The residue that gives this binding site its character is a histidine: it sits in a target helix, between a tryptophan and a leucine, and offers both an aromatic ring and polar nitrogens to whatever lands on it. The target is a histidine kinase/HSP90-like ATPase domain-containing protein from Streptomyces, and the binder is an antibody Fv. Everything below, structures and outcomes alike, was computed with a structural model; the effects are likely, but no experiment has checked them.

Target: MSEARSWASDFLCGLSRMHPPASSDAHDDVLLVVSALSSNAFAFAPGPFTLTLGSTLSGRVHVALTDTNPTEPRPRPFDLNGCGGLGWHLINALAEQTIIGPEVDGKTVHTFLPW

Starting binder: VH: EVQLVQSGPELKKPGASVKVSCKASGYLFAFYRINWVRQAPGQGLEWMGWIRALRDKLTYADDFKGRFVFSLDTSVSTAYLQISSLKAEDTAVYYCERQQEIDNWGQGTLVTVSS VL: DIQVTQSPSSLSASVGDRVTITCITSTDIYNALNWYQQKPGKVPKLLISGASTLQPGVPSRFSGSGSGTDFTLTISSLQPEDVATYYCLQYWLSQLTFGQGTKVEIK

A model of the two together, with the target as the first chain:
Amino acid sequence: MSEARSWASDFLCGLSRMHPPASSDAHDDVLLVVSALSSNAFAFAPGPFTLTLGSTLSGRVHVALTDTNPTEPRPRPFDLNGCGGLGWHLINALAEQTIIGPEVDGKTVHTFLPW
Amino acid sequence: EVQLVQSGPELKKPGASVKVSCKASGYLFAFYRINWVRQAPGQGLEWMGWIRALRDKLTYADDFKGRFVFSLDTSVSTAYLQISSLKAEDTAVYYCERQQEIDNWGQGTLVTVSS
Amino acid sequence: DIQVTQSPSSLSASVGDRVTITCITSTDIYNALNWYQQKPGKVPKLLISGASTLQPGVPSRFSGSGSGTDFTLTISSLQPEDVATYYCLQYWLSQLTFGQGTKVEIK
Repeated sequence: MSEARSWASDFLCGLSRMHPPASSDAHDDVLLVVSALSSNAFAFAPGPFTLTLGSTLSGRVHVALTDTNPTEPRPRPFDLNGCGGLGWHLINALAEQTIIGPEVDGKTVHTFLPW
Repeated sequence: EVQLVQSGPELKKPGASVKVSCKASGYLFAFYRINWVRQAPGQGLEWMGWIRALRDKLTYADDFKGRFVFSLDTSVSTAYLQISSLKAEDTAVYYCERQQEIDNWGQGTLVTVSS
Repeated sequence: DIQVTQSPSSLSASVGDRVTITCITSTDIYNALNWYQQKPGKVPKLLISGASTLQPGVPSRFSGSGSGTDFTLTISSLQPEDVATYYCLQYWLSQLTFGQGTKVEIK
């Protein structure tokens, strides 16, 4: 989990040098989404997850996480029981778009954030 | 339980202003967009834009940049649409709607602009 | 600006008929498309989210399919209570566009 955030921070530092973010919040918001996606995968999906970060032609950051739980995530009051419990609400709030892609043994959560 | 309750119908003369309210309950108000949607008599649905408290974001559709102003009062979980310099063609039902993947529409507010 | 072309603008069919409504978008929106039903004097009701996810309480005769740019709402067996206007909504990346609507009537 901390490795995913650290890796994402390194990617964003590199991206910032080439394409500075539009606001000071953009960098932190991507890290929050990475942390929330990773926490959800760790808490609710057995096995490994794969985290992918990239930039889009429209100047957005694409964060994708593939895990082994095919169940589609849903915001619920029970998911809001603490710092980790706000994860899905934060993902939906901070991302301009969220897409759930089915996989053979899991799912991919795609998020697109402003940069 | 999520509810969006809008203010009552308005009858206005051209050149006046109107402010429609949309009081939300049952969810994390600051985290979700409130969309405004217009429907003129006998016409289709027309997206006007959205506003969200988290990160102070808003977007207007191109045709609604100008006389249309969105605002929020988070202390009472209420979104507002203000229309200035009213014209006859502003006659319509105005809906508020919480973020499109959840079926939460206000009941609509009829604004009639007539001399 | 993402354009949405919904067709047909109206249709008339018999009870029990299979009805198909299409929406085509000007750019790839993956599955960021909803279908709504609106009866006269009523608020719009969400039927299908994410191109294909049927909402709770919506009859199973309604289904959605498609991804990318081509999307379809199907009513497998039209019922009298399905008389309404149907709208698609694309919601890709903070910009929303409604289709023009399809008025469905019984012959």

The histidine is H89. Around it, helices supply D25, D29, L90, N92, A93 and L94, while strands supply R60, E96, Q97, I99 and F112. Binder residues carry H: or L: for heavy or light chain, target residues have no prefix, and numbering runs sequentially along each chain.

At the start, H:F31 and H:Y32 in CDR-H1 covered H89, with H:Y32 also hydrogen-bonding to it. In CDR-H2, H:R52 reached the backbone of A93, H:L54 packed on L94, and H:R55 formed salt bridges with D25 and D29. On the light chain, L:Y30, L:W92 and L:L93 covered the strand residues.

### Step 1: H:Y32R, H:R33G, H:R52F, L:N31G

With these four mutations together, predicted affinity fell far below the starting design, which stayed the running best. H:Y32 had packed on H89 and hydrogen-bonded to it, and the side chain of H:R52 had bonded to the A93 backbone. H:R33 (near A95 and E96) and L:N31 (near I99) made only light contact. The model could not place the mutated residues reliably, so there are no new contacts to compare. One likely factor is that phenylalanine at H:52 has no polar group to replace the arginine's hydrogen bond, but the four changes can't be separated.

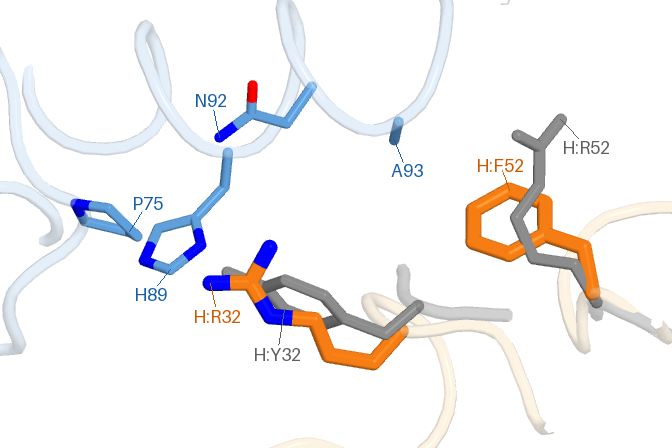
H:R52F and H:Y32R, with the old side chains in gray, the new ones in orange and target residues P75, H89, N92 and A93 in blue, the variant laid onto the earlier design's pose. The close-ups each come from a single predicted structure, whose polar contacts are dashed; some don't hold up in repeat predictions, and the text doesn't count them.

### Step 2: H:Y32L, H:L54K, L:Y91G, L:L93Y

This set was also expected to be a much weaker binder, and the starting design was kept again. Two of the positions had clear jobs besides H:Y32 on H89: H:L54 packed on L94, and L:L93 in CDR-L3 packed on R60 and F112 while its backbone bonded to Q97. L:Y91 only grazed Q97. Again the new residues had no dependable placement. Leucine at H:32 can't supply the tyrosine's side-chain hydrogen bond, which may be part of the loss, though the blame can't be divided among the four.

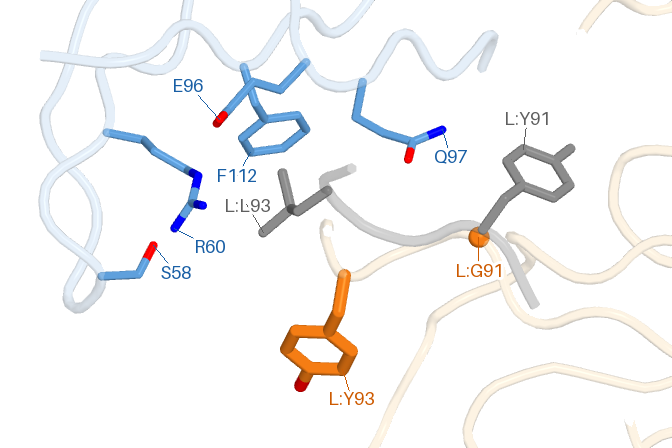
L:L93Y and L:Y91G, shown with target residues S58, R60, E96, Q97 and F112, the variant laid onto the earlier design's pose.

### Step 3: H:R52Q

This single mutation in CDR-H2 was predicted to bind better, and it became the running best. The arginine had one interaction, a side-chain hydrogen bond to the backbone of A93. Glutamine kept that bond and also packed on A93 itself. Elsewhere, H:E101 in CDR-H3 now packed on P75. A plausible reading is that a shorter, uncharged side chain that can still hydrogen-bond suits the small alanine better.

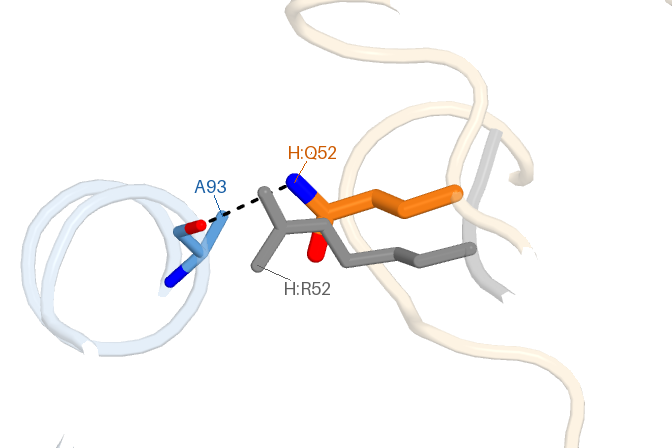
H:R52Q beside target residue A93.

### Step 4: H:L28P, H:E101D

Predicted affinity was essentially unchanged, so the H:R52Q design remained the running best. In CDR-H1, H:L28 had packed on L80 and L86, whereas proline packed on H89. In CDR-H3, H:E101 had packed on P75 and hydrogen-bonded to H89; aspartate held no lasting contact with the target, as might be expected from an acid with a shorter side chain. Why losing those contacts cost nothing is not clear from the model.

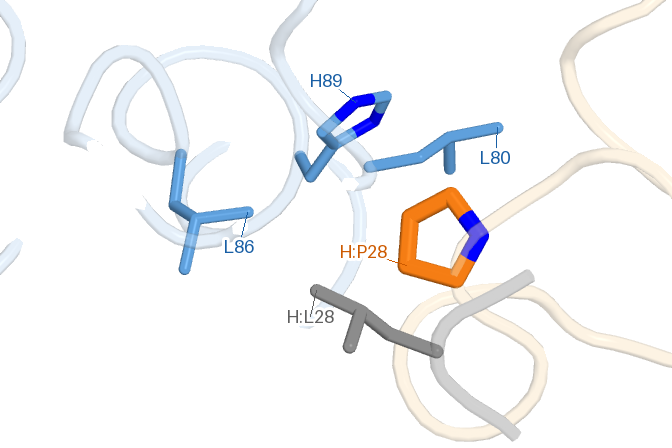
H:L28P with target residues L80, L86 and H89.

### Step 5: H:G26L

Here too the prediction was no real change, and the mutation was not carried forward. H:G26, at the start of CDR-H1, had only skimmed F78 and L80. Leucine offered more greasy surface but settled on nothing in the target. Meanwhile the side chain of H:R33 picked up a hydrogen bond to the A93 backbone. The likely lesson is that added hydrophobic bulk does little where it finds no partner.

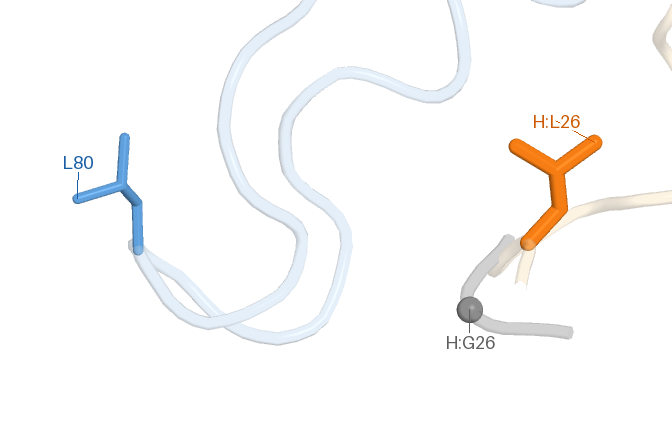
H:G26L with target residue L80.

### Step 6: L:L93Y

Tested alone, this mutation was predicted to bind worse than the running best, which stayed in place. L:L93 had packed on R60 and F112 and bonded through its backbone to Q97. Tyrosine kept the backbone bond but lost the packing. Nearby, L:W92 no longer packed on Q97, and L:S94 lost both its hydrogen bonds to the E96 backbone. New contacts from H:R33 to the E96 backbone, L:Y30 to G101 and L:N31 to the I100 backbone did not make up for it. Tyrosine is probably too large for a spot that leucine fills well.

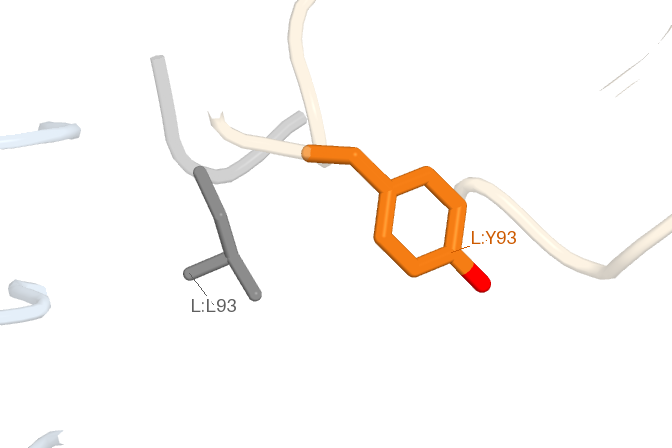
L:L93Y, the old binder laid onto the new pose, with no target residue close enough to be drawn.

### Step 7: H:Y27V, L:Y30E, L:A32P, L:S94R

The four together were expected to make a weaker binder, and the running best stood. Several new residues did find partners: H:V27 packed on F78, L:E30 still packed on I99, and L:P32 packed on Q97. L:R94 packed on E96 but gave up both hydrogen bonds that serine had made to that residue's backbone. H:R33 gained a bond to the N92 backbone and H:L54 packed on L94, yet H:Y32 lost its packing and its hydrogen bond on H89. That last loss is a reasonable suspect, but no single mutation can be held responsible.

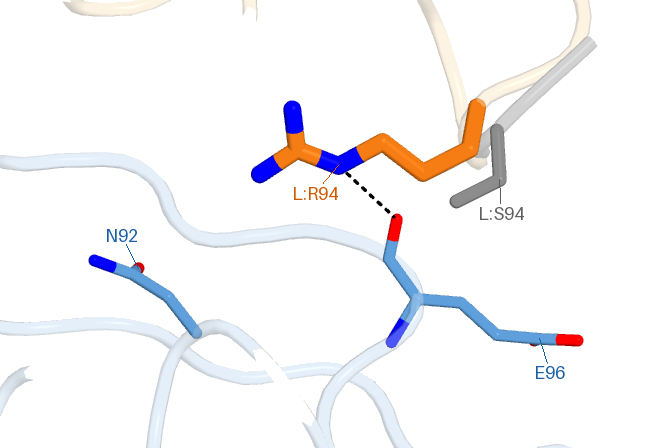
L:S94R with target residues N92 and E96.

### Step 8: H:L28P

On its own, this mutation left predicted affinity about where it was, and it was not adopted here. The contacts shifted as they had in step 4, from L80 and L86 under leucine to H89 under proline. One nonpolar side chain replaced another, which may be why the trade came out even.

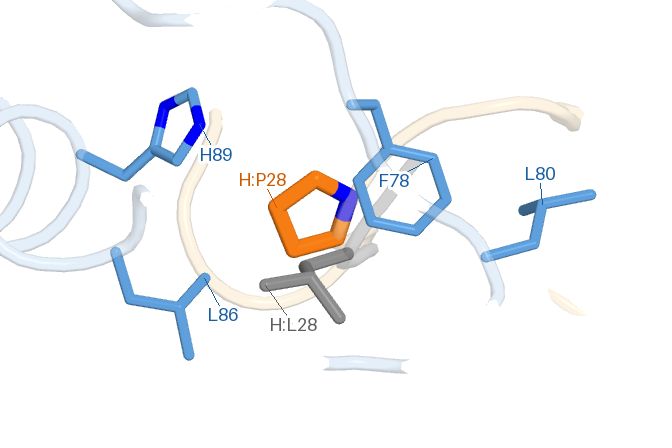
H:L28P with target residues F78, L80, L86 and H89.

### Step 9: H:Y27E

No meaningful difference was predicted, so the running best was unchanged. H:Y27 in CDR-H1 had only brushed L80. Glutamate packed on both F78 and L80, and H:R33 gained a hydrogen bond to the A93 backbone. More contact did not bring a predicted gain, perhaps because a charged acid gets little from two hydrophobic neighbors.

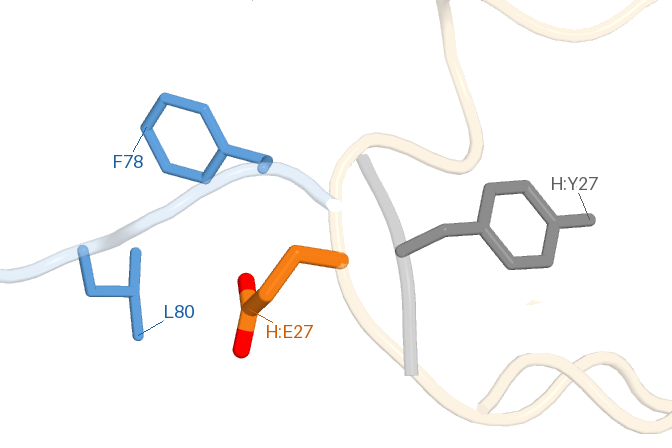
H:Y27E with target residues F78 and L80.

### Step 10: H:L28P, L:A32V, L:Y91F, L:Q95V

This combination was predicted to bind better, and all four mutations were carried into a new running best. H:P28 again packed on H89 instead of L80 and L86. In CDR-L1, L:A32 had merely grazed Q97, and valine packed on it. In CDR-L3, L:F91 touched Q97 as lightly as tyrosine had, and position 95 had no steady target contact before or after. L:Y30 lost its packing on I99, and L:S94 lost its backbone-to-backbone bond with E96. Since H:L28P was neutral by itself, the gain probably needed the light-chain changes; the larger valine at L:32 is one candidate, not an isolated cause.

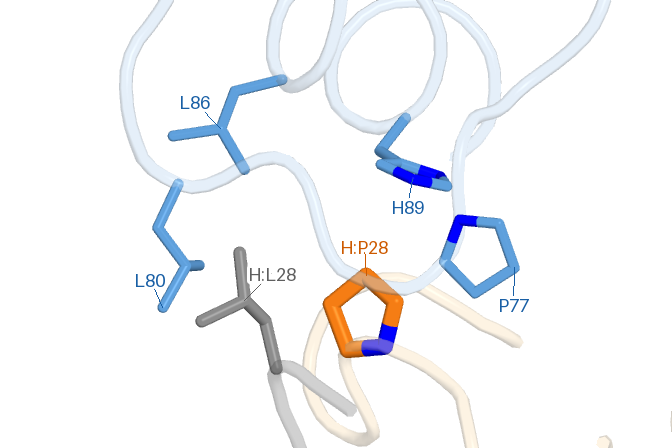
H:L28P with target residues P77, L80, L86 and H89.

### Step 11: H:R33L

This CDR-H1 mutation was expected to give a weaker binder than the new running best, which was kept. The arginine's side chain had hydrogen-bonded to the backbone of A95; leucine, with no polar group to offer, made no steady contact. The effects spread: H:Q52 stopped packing on A93, and H:K57 lost its bonds to the backbones of A93 and L94. H:L54 did gain packing on L94. Losing a hydrogen-bonding side chain here is the simplest explanation.

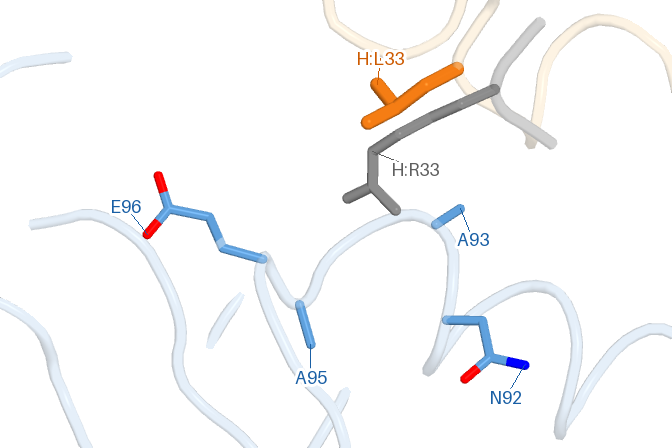
H:R33L with target residues N92, A93, A95 and E96.

### Step 12: H:Q100K

Predicted affinity barely moved, and glutamine stayed. H:Q100 in CDR-H3 had made only slight contact with N92. Lysine packed on N92 and hydrogen-bonded to its backbone, which looks like an improvement on paper. The contacts alone don't show why it wasn't one.

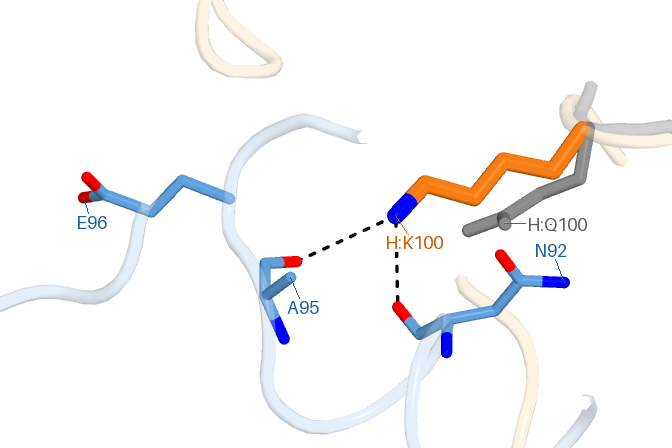
H:Q100K with target residues N92, A95 and E96.

### Step 13: H:Y27K, H:R55Y, H:Q100N, L:F91Y

Together these were predicted to bind far worse, and none was kept. H:R55 had packed on D25 and D29 with a salt bridge to D29. Tyrosine still packed on both and hydrogen-bonded to D29, but it has no positive charge to set against two acids, which may have mattered. H:K27 packed on F78, H:N100 packed on N92, and L:Y91 still just grazed Q97. H:R33 bonded to the A93 backbone, H:L54 packed on L94, and L:S94 regained its backbone bond with E96. Against that, both H:P28 and H:Y32 lost their hold on H89. The mutations came as a group, so their shares are unknown.

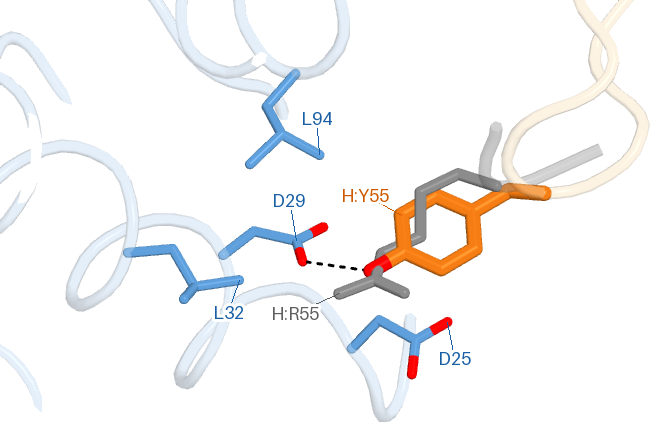
H:R55Y with target residues D25, D29, L32 and L94.

### Step 14: H:L54F, H:Q99I

The pair was expected to be a stronger binder, and it became the running best. In CDR-H2, H:L54 had packed on A93 alone; phenylalanine packed on L90, A93 and L94. H:I99 in CDR-H3 had no steady target contact, and neither had the glutamine before it. H:F31 also packed on L86, and H:Y32 packed on and hydrogen-bonded to N92. A larger aromatic ring covering a nonpolar patch is the likeliest source of the gain, although H:Q99I was never tested separately.

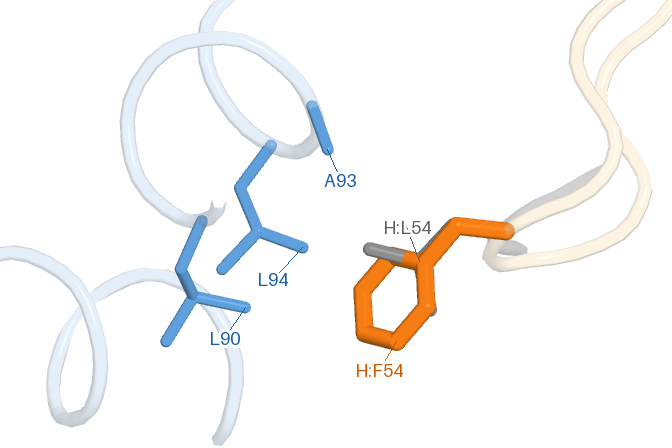
H:L54F with target residues L90, A93 and L94.

### Step 15: H:Y27W, L:L93H

This pair was predicted to bind worse, leaving the running best as it was. Locally little was lost: H:W27 brushed F78, while L:H93 kept the packing on R60, E96 and F112, added Q97, and held its backbone bond to Q97. H:R33 gained bonds to the backbones of N92 and A93, and H:Q100 packed on N92. The losses were elsewhere, with H:Y32 letting go of N92 and L:W92 no longer packing on F112. Those may account for the drop, but the contacts don't say which mutation caused them.

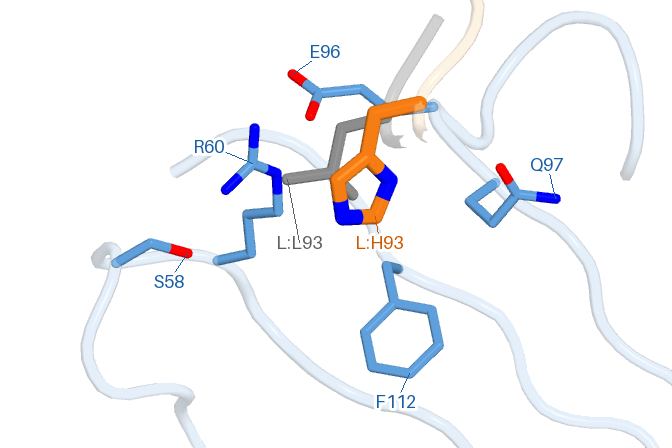
L:L93H with target residues S58, R60, E96, Q97 and F112.

### Step 16: H:Q100I, L:V32A

These two mutations also lowered predicted affinity, and the running best held. The side chain of H:Q100 had bonded to the N92 backbone, something isoleucine cannot do. L:V32 had packed on Q97 and I99, while alanine only grazed Q97. L:Y30 returned to I99, but H:F31 lost L86, H:Y32 lost its bond to N92, and H:E101 stopped packing on N92. Less polarity at one position and less bulk at the other both fit the result, in unknown proportion.

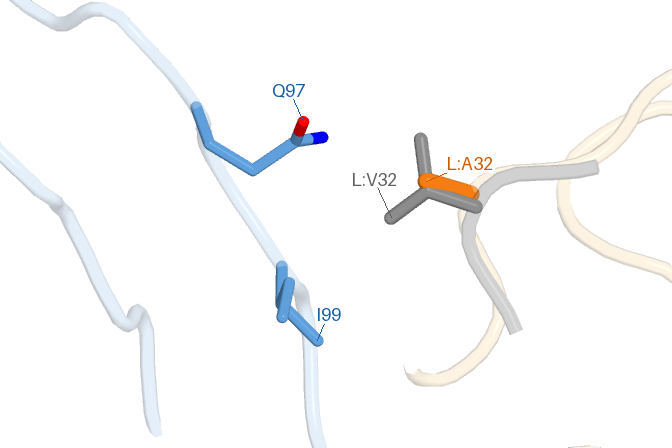
L:V32A with target residues Q97 and I99.

### Step 17: H:F31L

Predicted affinity fell with this single mutation, and phenylalanine was retained. H:F31 in CDR-H1 had packed on L86, H89, L90 and A93. Leucine kept H89 and A93 but lost L86 and L90, and new packing of H:P28 on F78 did not compensate. The smaller side chain, without an aromatic ring, probably covers too little of this patch.

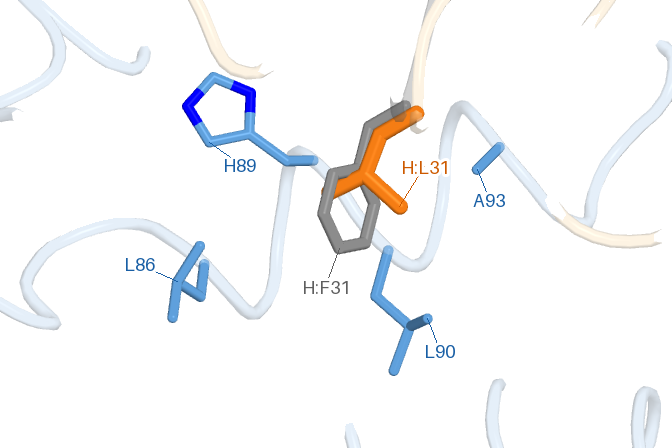
H:F31L with target residues L86, H89, L90 and A93.

### The best design and what this target wants

The best design overall was the one from step 14, predicted to bind far better than the start. It carries H:L28P, H:R52Q, H:L54F, H:Q99I, L:A32V, L:Y91F and L:Q95V.

Final binder: VH: EVQLVQSGPELKKPGASVKVSCKASGYPFAFYRINWVRQAPGQGLEWMGWIQAFRDKLTYADDFKGRFVFSLDTSVSTAYLQISSLKAEDTAVYYCERIQEIDNWGQGTLVTVSS VL: DIQVTQSPSSLSASVGDRVTITCITSTDIYNVLNWYQQKPGKVPKLLISGASTLQPGVPSRFSGSGSGTDFTLTISSLQPEDVATYYCLQFWLSVLTFGQGTKVEIK

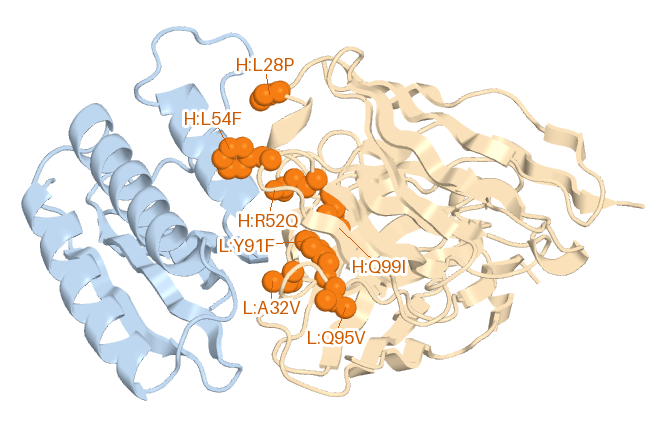
The whole final complex, with the target in pale blue, the binder in pale orange and the side chains that differ from the start as orange spheres.

The predictions favor aromatic side chains over the helix patch of L86, H89, L90, A93 and L94. Phenylalanine at H:31 has the clearest support, since leucine there did worse alone. Phenylalanine at H:54 looks good too, with the caveat that it arrived with H:Q99I. Tyrosine at H:32 serves H89 and N92 by both packing and hydrogen bonding; arginine and leucine there appeared only in groups that did much worse.

Around that patch, the predictions favor side chains that can hydrogen-bond to the target's backbone: arginine at H:33, where leucine failed alone, and glutamine at H:52, which beat arginine alone. At H:100, glutamine and lysine came out level, while isoleucine appeared only in a losing pair. Keeping arginine at H:55, facing D25 and D29, is sensible on charge, though its replacement was never isolated.

On the strand side, leucine at L:93 suits R60 and F112. Tyrosine was worse there alone, and histidine was worse in a pair. Valine at L:32 seems preferable to alanine, on evidence from combinations only. The edge of CDR-H1 is more forgiving: H:G26L, H:Y27E and H:L28P each changed little alone. What the predictions advise against is oversized side chains at L:93, nonpolar ones where the backbone needs a hydrogen-bonding partner, and trusting a new contact at the edge to make up for a disturbed center.